# Redesigning a nanobody against dephospho-CoA kinase

The target, dephospho-CoA kinase: MMKIIGLTGGIGSGKSTVSRYLSQKGYSIIDADEIARQIVKPDSTVLKKLVGSFGSSILNGDGSLNRSRLAELAFTHKEEKAKLDQIMLQEIVRVILEKIQTYEKSGKEIIFIDAPLLFEAGLDKESNEIWVVDAADEVRVERVIKRDDSTREAVLARIENQMNRQEQYQRANHILNNSTTQKALYEQIDKLLKN

The starting nanobody, numbered sequentially along its chain: QVQLVESGGGLVQAGGSLRLSCAASGSISDALNAGWYRQAPGKQRELVAAIFSDGSTKYADSVKGRFTLSRDNAKNTVYLQMNSLKPEDTAVYYCNVYFVLDYWGQGTQVTVSS

Every structure and effect described here came from computational prediction, and none was measured.

## Round 1: V100W

With V100W in CDR3, the binder was predicted to bind much more strongly. Valine had touched the target's Ala36, Val40 and Met88. Tryptophan kept those partners and reached Leu65 and Leu70, probably filling more of this hydrophobic patch. The pose also shifted, taking the binder's Tyr37 and Ala50 away from target Phe75. This design became the running best.

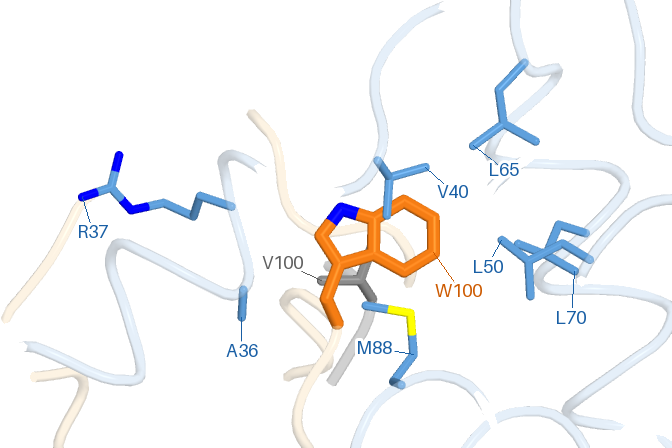
V100W near target Ala36, Val40, Leu65, Leu70 and Met88, with the old side chain in gray, the new one in orange and target residues in blue. Only one of the repeated predictions is pictured each time, with dashes for its possible hydrogen bonds; the text goes by what most predictions agree on, which may be fewer bonds.

## Round 2: W100F

When the binder carried W100F, its predicted affinity fell. Phenylalanine lost the target's Leu70 and Met88 and lay against Arg37 and Arg67 instead. The smaller ring apparently could not span the same hydrophobic surface, and tryptophan stayed.

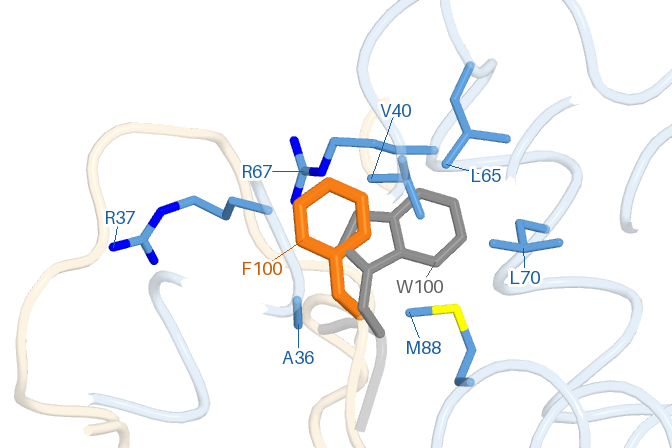
W100F among target Arg37, Arg67, Leu70 and Met88.

## Round 3: F99I

For predicted binding, F99I was beneficial. In the running best, this CDR3 phenylalanine had only grazed target Ala36. Isoleucine settled against target Arg37, and the binder's neighboring Trp100 gained contact with target Leu84. A compact, branched side chain may have seated the loop better, and the substitution was kept.

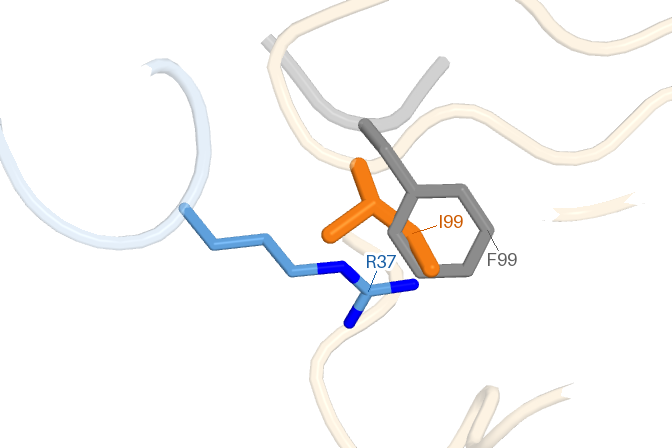
F99I beside target Arg37.

## Round 4: Y98F

Introducing Y98F in CDR3 gave looser binding in the model. Both rings rested against the target's Phe75, Lys81 and Leu84, so the contacts did not explain the drop. Tyrosine's hydroxyl may suit the polar surroundings of Lys81 and Asp85. Tyrosine was retained.

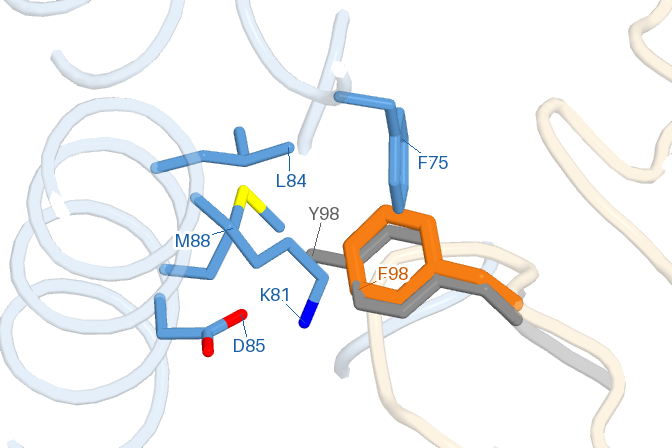
Y98F with target Phe75, Lys81, Leu84 and Asp85.

## Round 5: S53P

In the presence of S53P, predicted binding appeared enhanced. The CDR2 serine had only brushed the target's Arg67 and Ser68, whereas proline sat snugly against both. Its ring offers nonpolar surface and restricts the backbone, either of which could have helped. Proline joined the running best.

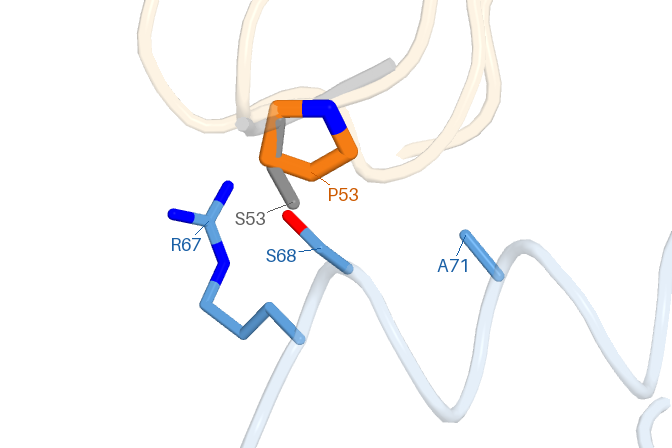
S53P next to target Arg67 and Ser68.

## Round 6: F52Y

Following F52Y, the binder was expected to bind about as strongly as before. Either ring at this CDR2 position leaned on target Ala71, and the added hydroxyl found no new partner. The running best kept phenylalanine.

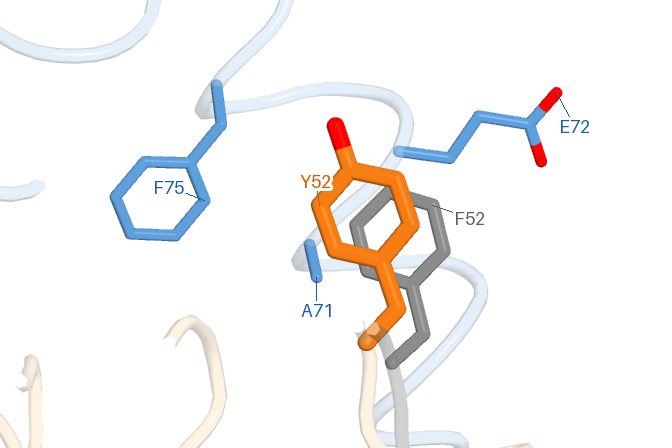
F52Y near target Ala71, Glu72 and Phe75.

## Round 7: I99P

With I99P, the binder was predicted to bind far less strongly. Proline kept only a faint touch on target Arg37, and the binder's Leu101 came away from target Asp33. A new hydrogen bond from binder Tyr98 to target Asp85 did not compensate. Proline may have forced an awkward backbone shape on CDR3, and it was discarded.

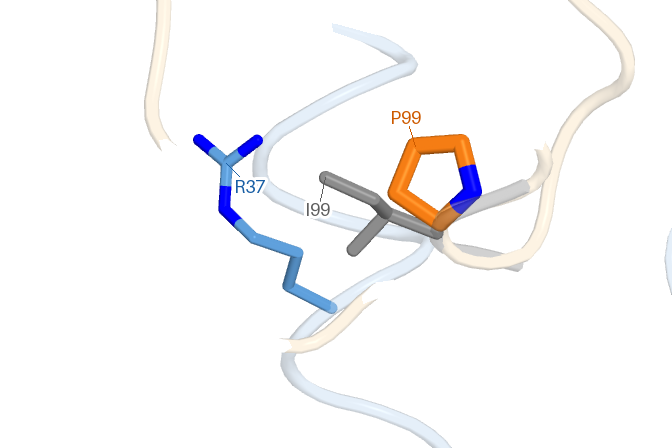
I99P beside target Arg37.

## Round 8: L32K

When the binder carried L32K in CDR1, its computed affinity fell sharply. Leucine had made a hydrophobic contact with target Leu70. Lysine gave that up and lay against target Arg67, bringing positive charges together. Repulsion and lost packing probably both contributed, so leucine remained.

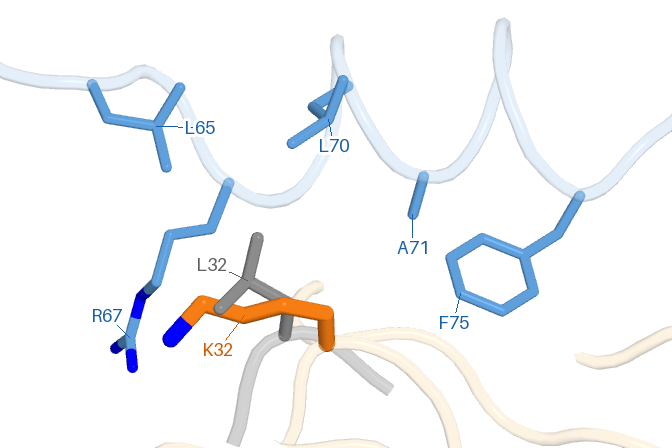
L32K near target Arg67 and Leu70.

## Round 9: K58Q

For predicted binding, K58Q was essentially inconsequential. This CDR2 lysine had begun in a salt bridge with target Glu72, but by now it only skimmed Phe75 and Thr76. Glutamine made no lasting contact, which suggested there had been little to lose. Lysine stayed.

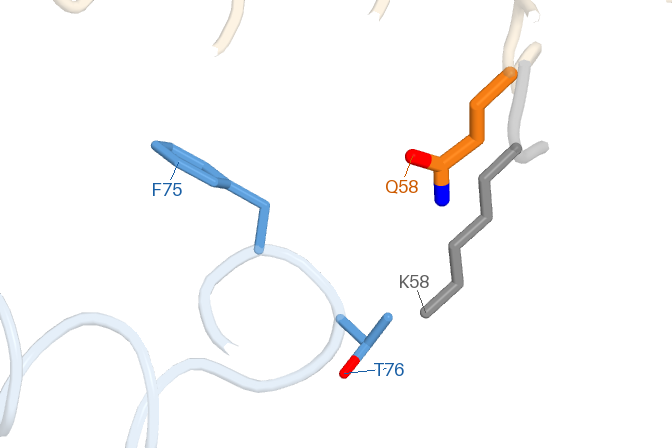
K58Q near target Phe75 and Thr76.

## Round 10: D102M

Introducing D102M in CDR3 gave much looser binding in the model. Aspartate had formed a salt bridge with target Lys81, although it also sat near the negatively charged Asp85. Methionine hardly reached Lys81, and binder Trp100 lost target Leu50. The salt bridge seemed to be worth more than any relief from repulsion, and aspartate was kept.

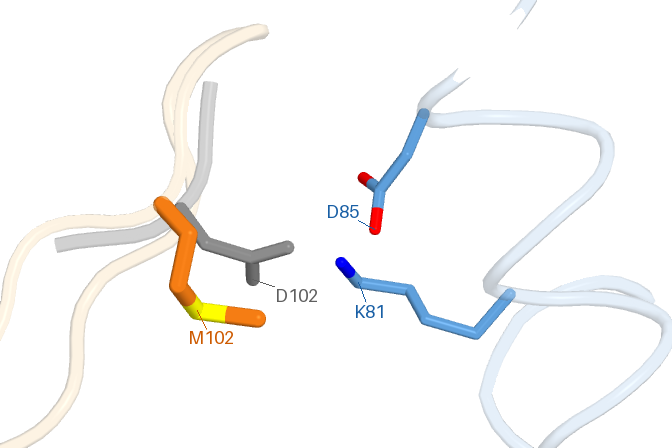
D102M with target Lys81 and Asp85.

## Round 11: N33A

In the presence of N33A in CDR1, computed binding appeared enhanced. Asparagine and alanine both touched target Phe75, but a methyl group may suit that aromatic ring better than a polar amide does. The binder's Lys58 also moved against Phe75, while its Leu32 left target Leu70. Alanine was carried forward.

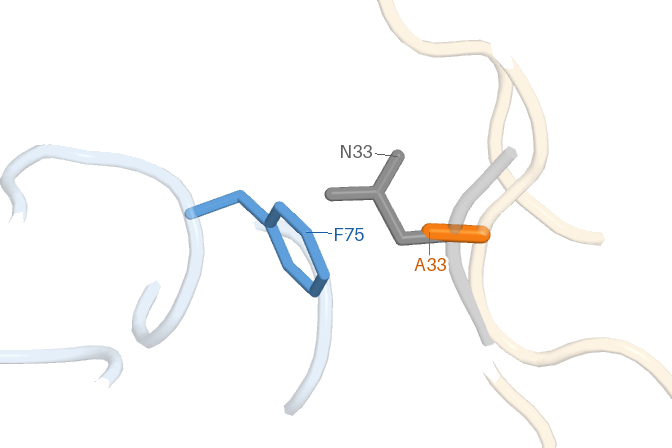
N33A beside target Phe75.

## Round 12: I99L

Following I99L, predicted binding was about as strong as before. Leucine touched target Arg37 more lightly than isoleucine had, at no evident cost. Proline had also weakened that contact, so its large penalty more likely came from the backbone than from losing Arg37. Isoleucine stayed in the running best.

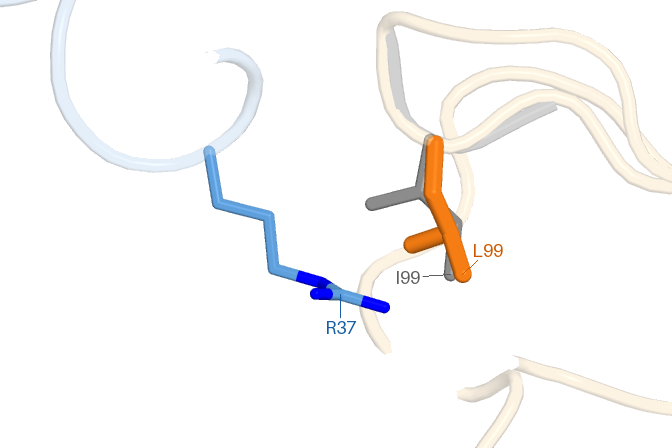
I99L beside target Arg37.

## Round 13: Y98D

With Y98D, the binder was predicted to bind far less strongly. Aspartate still touched target Phe75 and formed a salt bridge with Lys81, but it lost Leu84 and placed a negative charge near Asp85. The bridge apparently could not make up for that repulsion and the missing ring. The substitution was dropped.

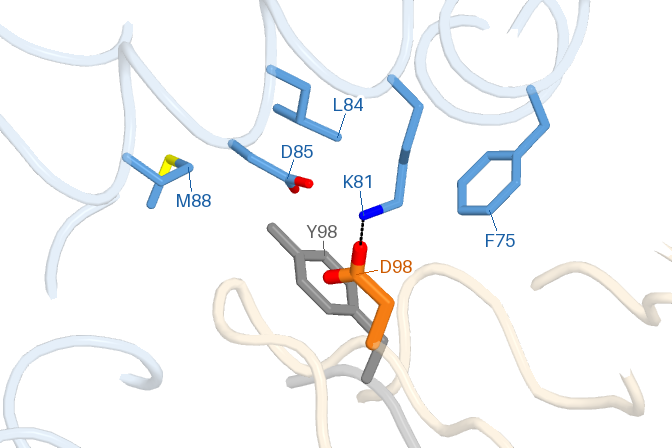
Y98D among target Phe75, Lys81, Leu84 and Asp85.

## Round 14: D102T

When the binder carried D102T, its expected affinity fell. Threonine replaced the salt bridge to target Lys81 with a hydrogen bond. Taken with the larger loss for methionine, this suggested that a neutral polar partner only partly stands in for a charged one. Aspartate remained.

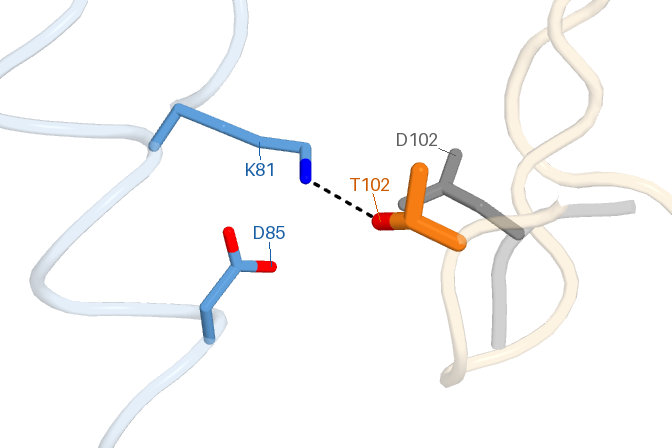
D102T with target Lys81 and Asp85.

## Round 15: W100I

For predicted binding, W100I was very harmful. Tryptophan had been touching the target's Ala36, Val40, Leu50, Leu65, Leu70 and Met88. Isoleucine kept only Ala36 and Met88 from that set, turning toward Ile39 and Ile92 as the pose shifted. Like valine and phenylalanine, it seemed too small to cover the patch, and tryptophan was retained.

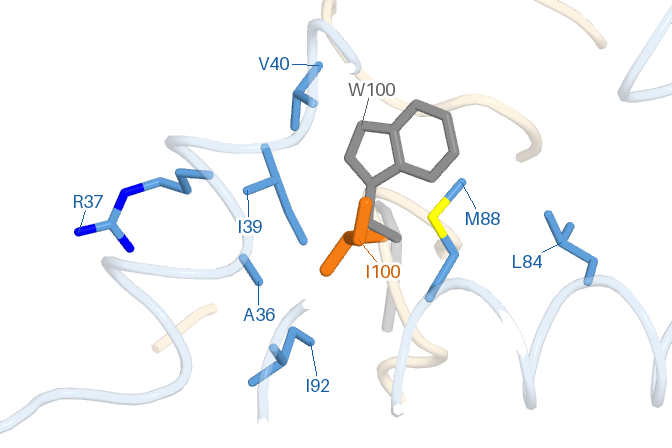
W100I among target Ala36, Ile39, Val40, Met88 and Ile92.

## Round 16: L32K

Introducing L32K, this time alongside N33A, gave much looser predicted binding. Leucine was now only in light contact with the target's Arg67, Leu70 and Ala71. With lysine, the complex could not be placed reliably, so its contacts could not be read. Repulsion from Arg67, as suspected earlier, was a plausible cause. Leucine stayed.

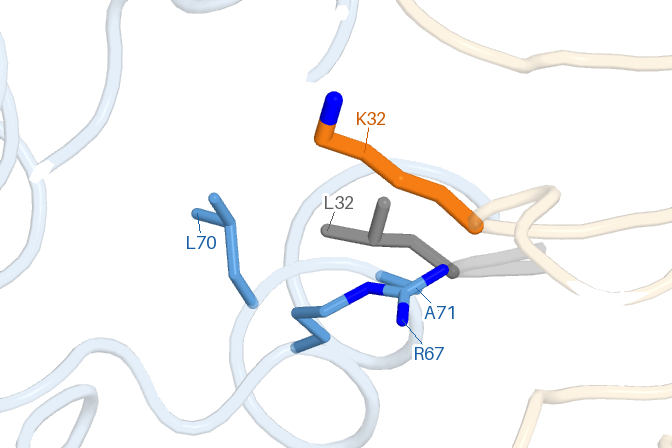
L32K near target Arg67, Leu70 and Ala71.

## The best design

The overall best combined V100W, F99I, S53P and N33A. It was predicted to bind far more strongly than the starting nanobody, with a confidently modelled interface.

Its sequence: QVQLVESGGGLVQAGGSLRLSCAASGSISDALAAGWYRQAPGKQRELVAAIFPDGSTKYADSVKGRFTLSRDNAKNTVYLQMNSLKPEDTAVYYCNVYIWLDYWGQGTQVTVSS

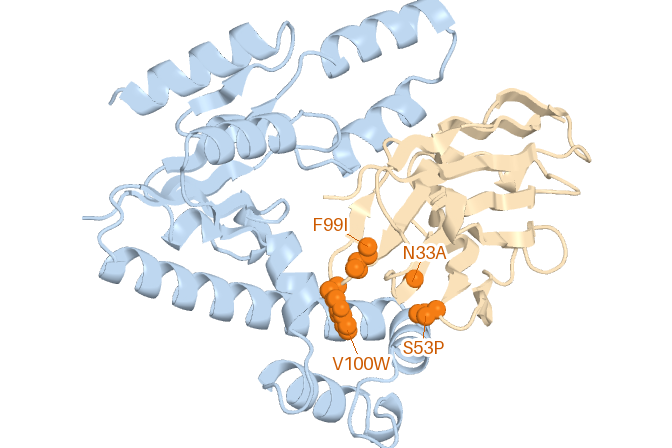
The whole final complex, with the target in pale blue, the binder in pale orange and the side chains that differ from the start as orange spheres.

## What this target wants from a binder

The predictions favored a CDR3 anchored by tryptophan at position 100, covering the target's hydrophobic patch of Ala36, Val40, Leu50, Leu65, Leu70 and Met88. Around it, they favored tyrosine at binder position 98 against target Phe75, Lys81 and Leu84, isoleucine or leucine at 99 beside target Arg37, and aspartate at 102 to pair with target Lys81.

In the other loops, they favored a small nonpolar residue at binder position 33 facing target Phe75, and proline at 53 against target Arg67 and Ser68. The binder was more tolerant at 52, which accepted phenylalanine or tyrosine, and at 58, which accepted lysine or glutamine.

The predictions argued against smaller side chains at binder position 100, proline at 99, and removing the charge at 102 or the hydroxyl at 98. They also disfavored new charges next to like ones on the target: lysine at 32 near Arg67, and aspartate at 98 near Asp85, even when that aspartate came with a salt bridge.